A tyrosine on the target's helical face lay between two binder helices, touched by both in the starting model. The target was a polymerase beta nucleotidyltransferase domain-containing protein from Leptospira, possibly a single domain of it, and the design was an 84-residue minibinder. All structures and binding outcomes here were computed rather than measured.

Target sequence: MLKSSLSQAIINEISNYFYNHTNVLSIFLLGSAAKGQLRKDSDIDLAILPFNGTQITSSDLFKMTGDLGFSFGYDFDLGVLSSQNLVYAKEAIFYGKKIHTKDEVSSQFRINDLLSMYYNFQLERKEVFNAYQIR

Starting binder: GLREEIETVFSILRNSAEDVAEKAPPERRGFLFDRLLRNGEAARRYVAVVLRDSAREAGEEEELRRMADEGLEELREIAERNRN

Here is the predicted structure of the unmutated complex.
């Protein structure tokens, strides 16, 4: 089974696409492409980190997915990092490859805030679970 | 596993602390370092709870707890050196 990574040329073109979307702070490459296990028929998984206080709407995602698929000939799967999907966010941060950022300092702080929210969420779950088990 | 998680989260926090020290305006450093320290404390507390709830050998538990404590202490040292 042949396995590969996205070429740097394709990564740069994806980054250029997102440079023009002002609400997008960073893009993480996930899944098989991030692991160097890409096949010709693989989906390309991307996670979008928006600027704090901004949104990436369903309409935005639909357009981005179509534009990228048309331009590169892969099926693209786009997710958004937020406090509403902390498990996904932690996975993207830990195992994803950052391929685009408008500002590295801002990106690192958004990442750190999401991780903090993830750990606090996990601590709350453990406290609720332990209280329930004590009965 | 848990060792890799500790290494990864504190590496991310350390990189951010170094960025604050190098690039943030002096008047914002205190606020930014305090934010990073709160984030590091949440991670350290999570590690402590996971270790308390797991069936690990005492030597391994102590080593992993020490890694998280040292990671947080390193963040404190960076913040203290660069706060002003």
């Amino acid at each position: 089974m042949l396995k590969s990574s996205l070429s740097q040329a394709i990564i740069n073109e994806i980054s250029n696409y997102f440079y023009n979307h002002t609400n997008v702070l960073s893009i993480f490459l996930l899944g098989s492409a991030a692991k160097g296990q890409l096949r010709k028929d693989s989906d390309i998984d991307l996670a979008i980190l928006p600027f704090n206080g901004t949104q990436i709407t369903s309409s935005d995602l639909f357009k981005m997915t179509g534009d990228l698929g048309f331009s590169f000939g892969y099926d693209f799967d786009l997710g958004v990092l937020s406090s509403q999907n902390l498990v996904y966010a932690k996975e993207a941060i830990f195992y994803g490859k950052k391929i685009h950022t408008k500002d590295e300092v801002s990106s690192q702080f958004r990442i750190n805030d999401l991780l903090s929210m993830y750990y606090n969420f996990q601590l709350e779950r453990k406290e609720v679970f332990n209280a329930y088990q004590i009965r | 596993g848990l060792r890799e998680e500790i290494e990864t989260v504190f590496s991310i926090l350390r990189n951010s602390a170094e960025d604050v020290a190098e690039k943030a305006p002096p008047e914002r450093r205190g606020f930014l370092f305090d934010r990073l320290l709160r984030n590091g404390e949440a991670a350290r507390r999570y590690v402590a709870v996971v270790l308390r709830d797991s069936a690990r050998e005492a030597g391994e538990e102590e080593e992993l707890r020490r890694m998280a404590d040292e990671g947080l202490e390193e963040l404190r040292e960076i913040a203290e050196r660069n706060r002003n």

Every mutation was made in the binder, and residues numbered 90 or above belong to the target.

## Step 1: Lys23Glu

Lys23Glu was likely a wash. The lysine, on helix 1, had rested against target Val105, whereas glutamate only grazed Glu104 and Val105. Small gains in packing at binder Ser16 and Asn39 may have offset the loss. The starting design remained the running best.

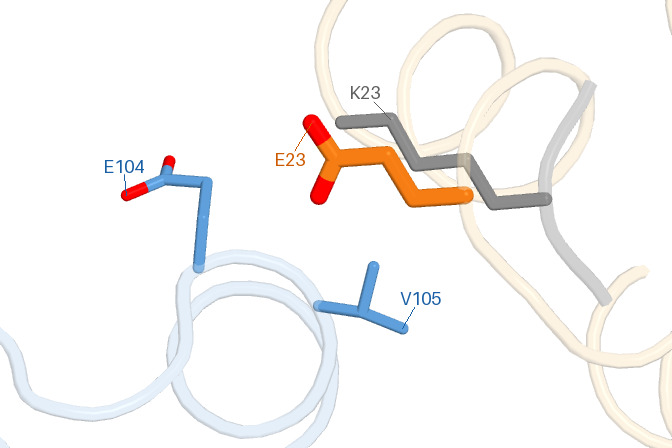
Lys23Glu near target Glu104 and Val105, with the old side chain gray, the new one orange and target residues blue. Each close-up shows one of several predicted models, with close polar atoms joined by dashes; the text goes by what most predictions agree on, which may be fewer bonds.

## Step 2: Glu5Val

With Glu5Val on the binder, predicted affinity decreased relative to the running best. This helix 1 glutamate had formed a salt bridge with target Lys90, hydrogen-bonded to Tyr119 and leaned on Phe94. Valine kept only the Phe94 contact, suggesting that the polar interactions mattered, and it was dropped.

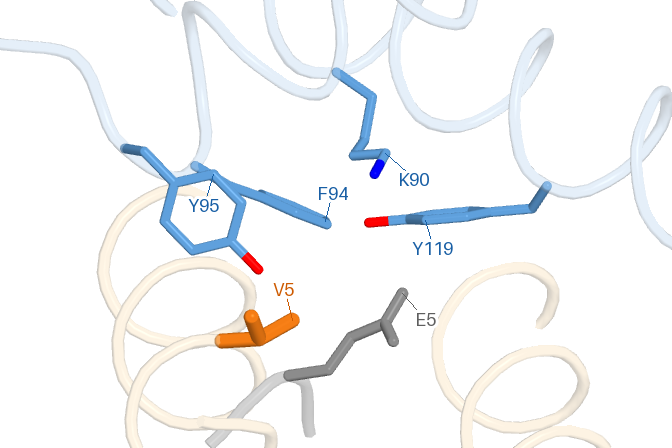
Glu5Val with target Lys90, Phe94, Tyr95 and Tyr119.

## Step 3: Glu5Lys and Leu36Lys

Together, Glu5Lys and Leu36Lys strongly disfavored modeled binding, and the binder could not be placed reliably. One lysine replaced the acidic partner of target Lys90, and the other replaced a helix 2 leucine that had lain against Phe109 and Asn112. Charge repulsion and lost hydrophobic packing were both plausible causes, but this step could not separate them. Neither mutation was kept.

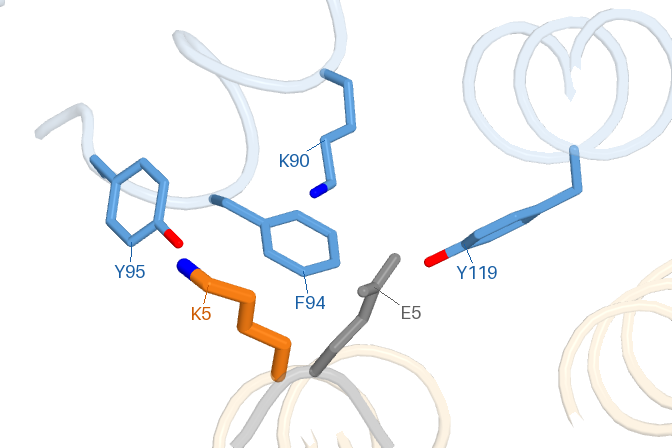
Glu5Lys, overlaid on the earlier design's pose, with target Lys90, Phe94, Tyr95 and Tyr119.

## Step 4: Lys23Ser

In silico, the Lys23Ser variant's affinity was on par with the running best. The short serine scarcely reached target Val105. Two quite different replacements had now loosened this contact without evident cost, so it probably contributed little. Lysine stayed.

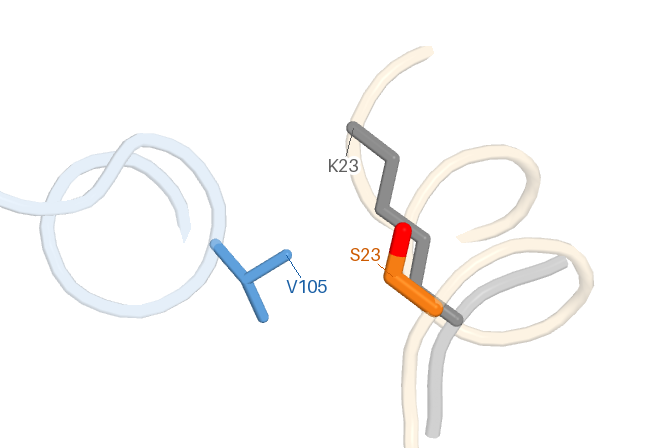
Lys23Ser beside target Val105.

## Step 5: Gly1Ser

Gly1Ser was noted as probably a neutral change. Neither residue made lasting contact with the target from the binder's N-terminal loop, and glycine was retained.

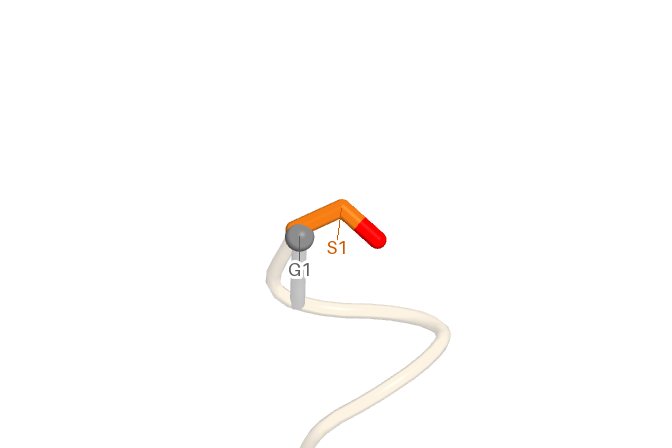
Gly1Ser, with no target residue near enough to draw.

## Step 6: Ala42Trp

Ala42Trp likely made little difference. On helix 2, alanine had only brushed target Ser116, Tyr119, Asn120 and Leu123. Tryptophan settled against Asn120 and Leu123, so there appeared to be room for a large ring but little reward for it. It was not adopted.

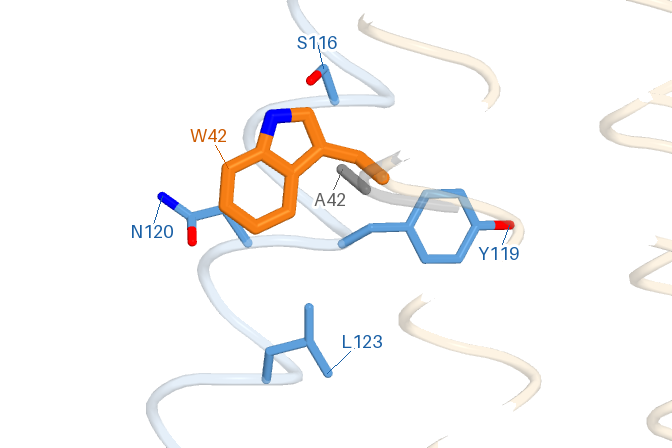
Ala42Trp with target Ser116, Tyr119, Asn120 and Leu123.

## Step 7: Glu5Ala

For the Glu5Ala variant, computed affinity fell far below the running best. Alanine still touched target Phe94 but lost the bonds to Lys90 and Tyr119. Helix 2 contacts shifted too: binder Leu36 left Asn112, and Asn39 traded its hydrogen bond to the Asn112 backbone and its packing against Ser116 for packing against Asn112. That wider disturbance might explain the larger setback than with valine. Glutamate stayed.

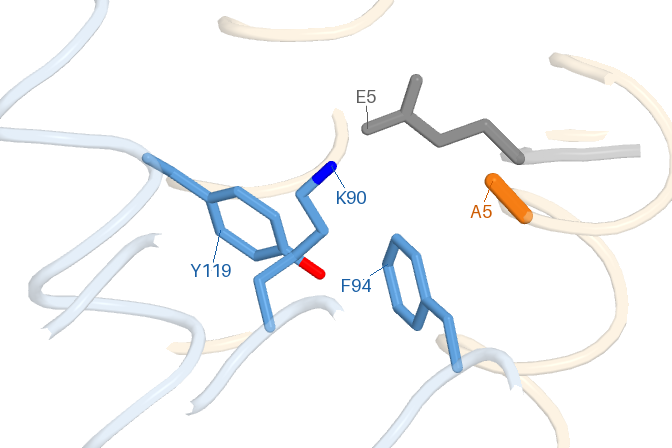
Glu5Ala with target Lys90, Phe94 and Tyr119.

## Step 8: Ser16Arg

Ser16Arg, on the binding face of helix 1, was predicted to disfavor binding. Serine had hydrogen-bonded to both Gln108 and Asn112 of the target. Arginine lay along Gln108 and kept that bond but lost the other, perhaps because only a short side chain fitted between the two amides. It was set aside.

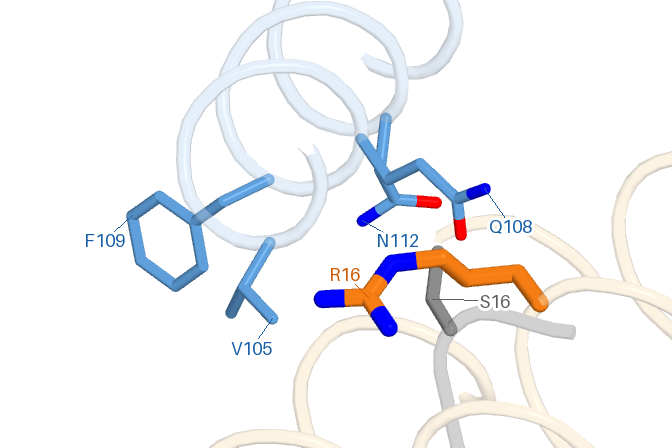
Ser16Arg with target Val105, Gln108, Phe109 and Asn112.

## Step 9: Val49Phe

The Val49Phe variant's modeled affinity was level with the running best. Phenylalanine preserved valine's contacts from helix 2 to target Leu123 and Lys126 and also reached Glu127, while binder Asn39 gained a hydrogen bond to Asp113. The added contacts brought no clear benefit, and valine remained.

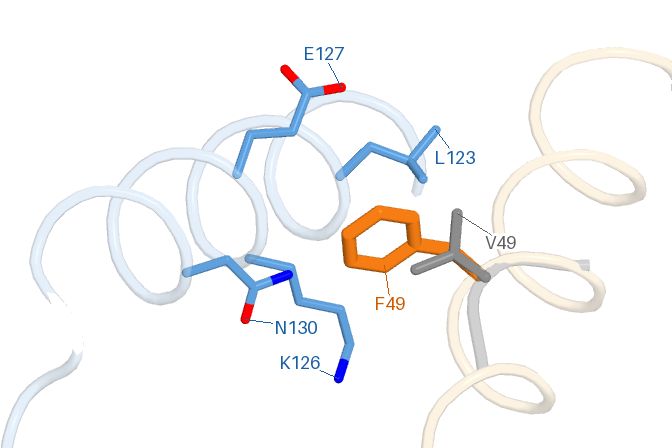
Val49Phe with target Leu123, Lys126, Glu127 and Asn130.

## Step 10: Tyr46Arg

Tyr46Arg went down as probably a far worse binder. The helix 2 tyrosine had nestled against target Tyr119, Gln122 and Leu123, and with arginine no dependable bound arrangement emerged. A flexible, charged side chain was presumably a poor substitute for a ring on this patch. The mutation was discarded.

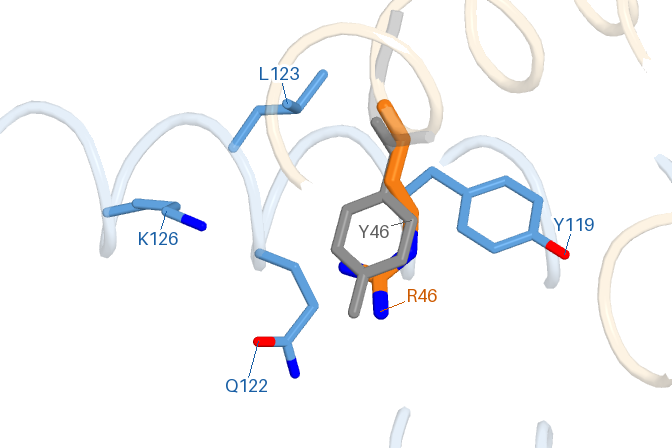
Tyr46Arg with target Tyr119, Gln122, Leu123 and Lys126.

## Step 11: Arg35His

Arg35His was likely an improvement. From helix 2, arginine had touched target Phe109 and formed a salt bridge with Asp113. Histidine packed against both without the bridge, and binder Ser16 gained packing against Gln108. A compact ring may have suited this surface better than a long, mobile chain. The variant became the running best.

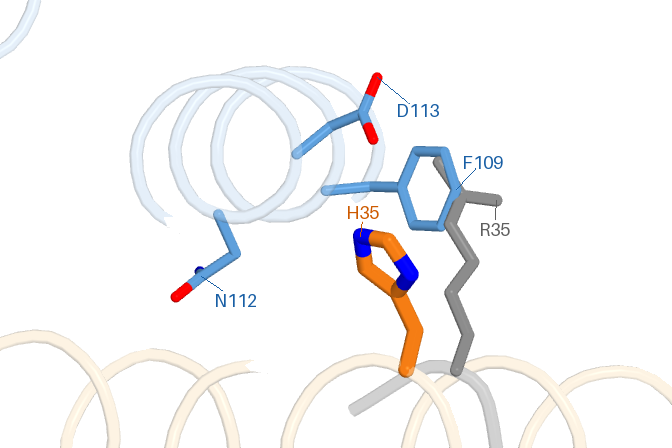
Arg35His with target Phe109, Asn112 and Asp113.

## Step 12: Tyr46Trp

With Tyr46Trp, expected affinity decreased relative to the new running best. Tryptophan retained target Tyr119, Gln122 and Leu123 as neighbors and added Lys126, so the contacts did not explain the decline. The larger ring may have fitted less comfortably. Tyrosine was kept.

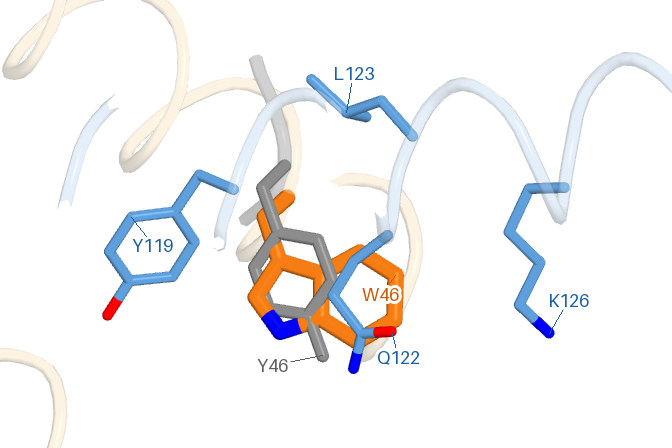
Tyr46Trp with target Tyr119, Gln122, Leu123 and Lys126.

## Step 13: Glu5Lys

Glu5Lys, this time alone, heavily disfavored predicted binding and left the binder's placement uncertain. It removed the carboxylate that had engaged target Lys90 and Tyr119, and probably set two positive charges against each other. This mutation could therefore have sufficed for the result in step 3, leaving the effect of Leu36Lys unknown. It was rejected.

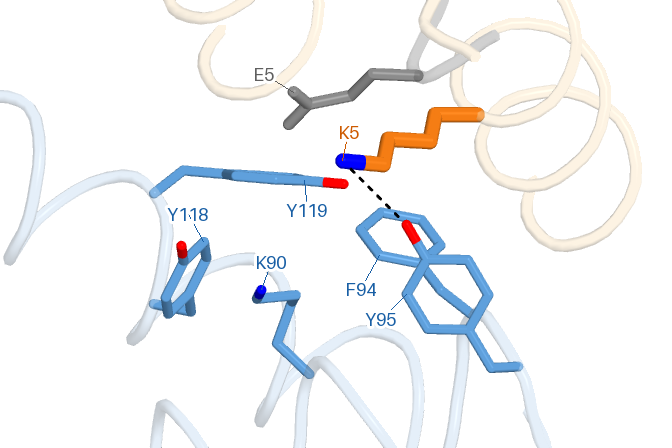
Glu5Lys with target Lys90, Phe94, Tyr95, Tyr118 and Tyr119.

## Step 14: Ile12Lys

In silico, the Ile12Lys variant's affinity declined sharply from the running best. The helix 1 isoleucine had sat against a hydrophobic cluster of target Ile93, Phe94 and Leu115. Lysine kept the first two and hydrogen-bonded to the Ile93 backbone, but that apparently did not repay the cost of putting a charge in nonpolar surroundings. Isoleucine stayed.

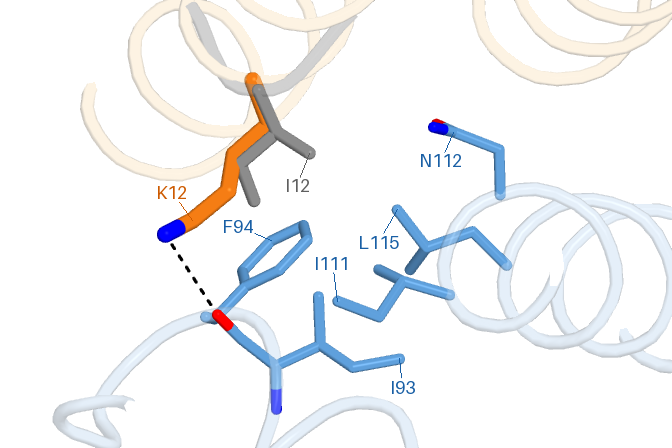
Ile12Lys with target Ile93, Phe94, Ile111, Asn112 and Leu115.

## Step 15: Asn39Ala

Asn39Ala was marked as probably a far better binder. Asparagine had hydrogen-bonded to target Asn112, including its backbone, and touched Leu115 and Ser116. Alanine simply rested against Asn112 and Ser116. Binder Ser16 also lost its bond to Gln108, and Leu36 its contact with Asn112, so the contacts alone did not account for the gain.

Alanine favors helices and has no side-chain amide to strip of water, which may have steadied helix 2 and made it cheaper to bury. The mutation joined Arg35His in the running best.

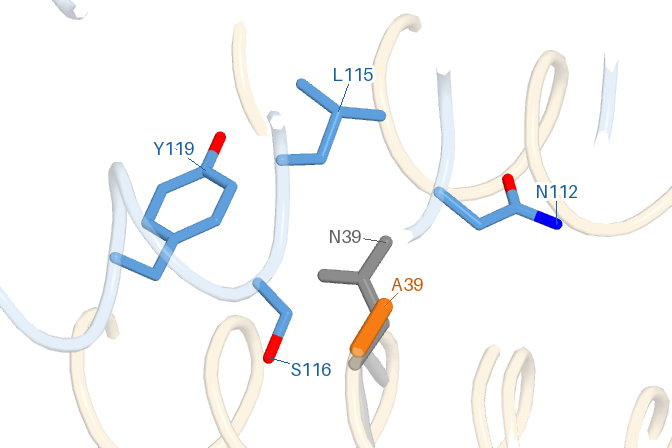
Asn39Ala with target Asn112, Leu115, Ser116 and Tyr119.

## Step 16: Ile12Val

Ile12Val was likely a wash. Isoleucine had pressed on target Ile93 and Phe94, while the shorter valine only skimmed the cluster, and binder Glu5 lost its salt bridge. New contacts from binder Asp19, Lys23 and Ala24 to target Gln108, Glu104 and Val105, respectively, may have compensated. The running best was unchanged.

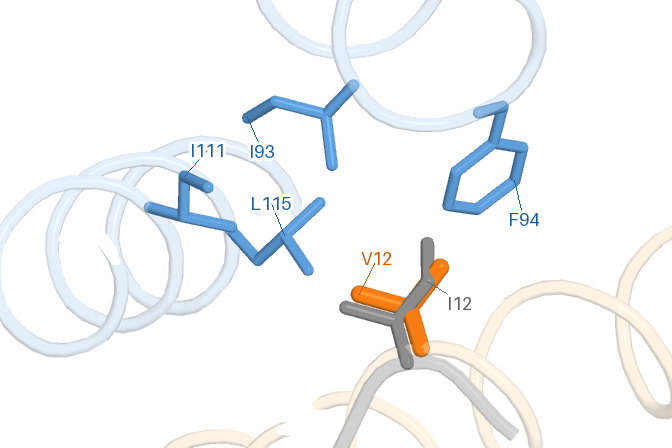
Ile12Val with target Ile93, Phe94, Ile111 and Leu115.

## Step 17: Asp19Ile and Arg45Lys

With Asp19Ile and Arg45Lys on the binder, predicted affinity increased over the running best. The helix 1 aspartate had held its negative charge close to target Glu104, whereas isoleucine fitted against Glu104, Val105 and Gln108. On helix 2, Lys45 touched target Leu123 as arginine had. Elsewhere, binder Ser16 regained its bond to Gln108, Ala24 met Val105, and His35 reached Asn112.

Replacing repulsion with packing was a plausible explanation, but neither mutation was tested alone, so the credit belonged to the pair. Both were carried forward.

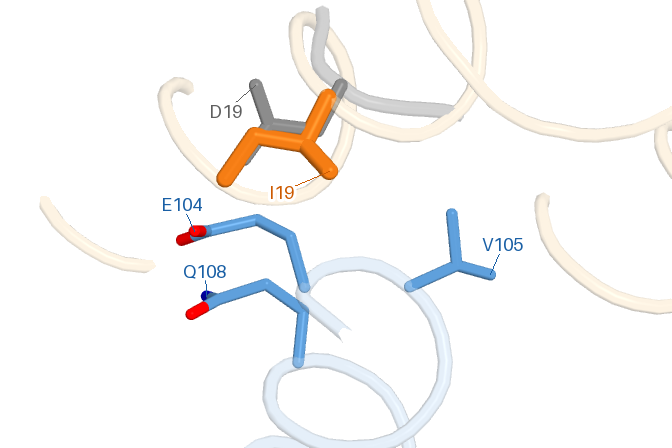
Asp19Ile with target Glu104, Val105 and Gln108.

## The resulting design

The best design overall carried Asp19Ile, Arg35His, Asn39Ala and Arg45Lys. It was predicted to bind far better than the start, with a confidently modeled interface.

Final binder: GLREEIETVFSILRNSAEIVAEKAPPERRGFLFDHLLRAGEAARKYVAVVLRDSAREAGEEEELRRMADEGLEELREIAERNRN

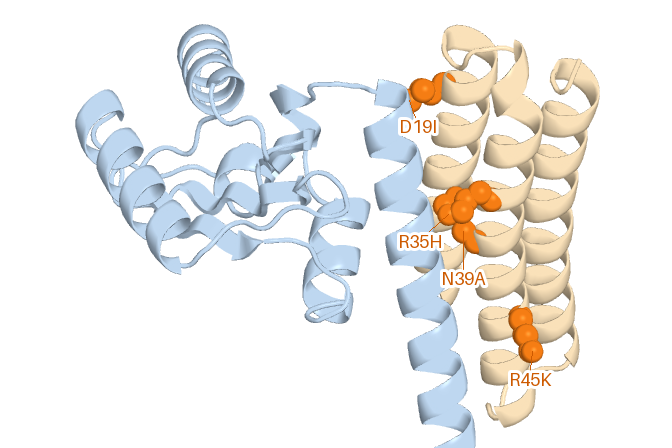
The final complex, with the target pale blue, the binder pale orange and side chains that differ from the start as orange spheres.

## What the predictions favored

On binder helix 1, the predictions favored glutamate at position 5 to engage target Lys90 and Tyr119, a branched hydrophobic residue at 12 facing Ile93 and Phe94, and a small hydrogen-bonding serine at 16 between Gln108 and Asn112. Isoleucine at 19, in place of an acid near Glu104, was favored in combination with Lys45.

On helix 2, they favored histidine at 35 against target Phe109 and Asp113, a small nonpolar alanine at 39 against Asn112 and Ser116, and tyrosine at 46 against Tyr119, Gln122 and Leu123.

The changes to avoid were removing or reversing the charge at 5, placing long positive side chains at 12, 16 or 46, and enlarging the ring at 46. Substitutions at 1 and 23 and extra bulk at 42 and 49 made little difference. In these models, a side chain's size and chemistry appeared to matter more than simply adding contacts.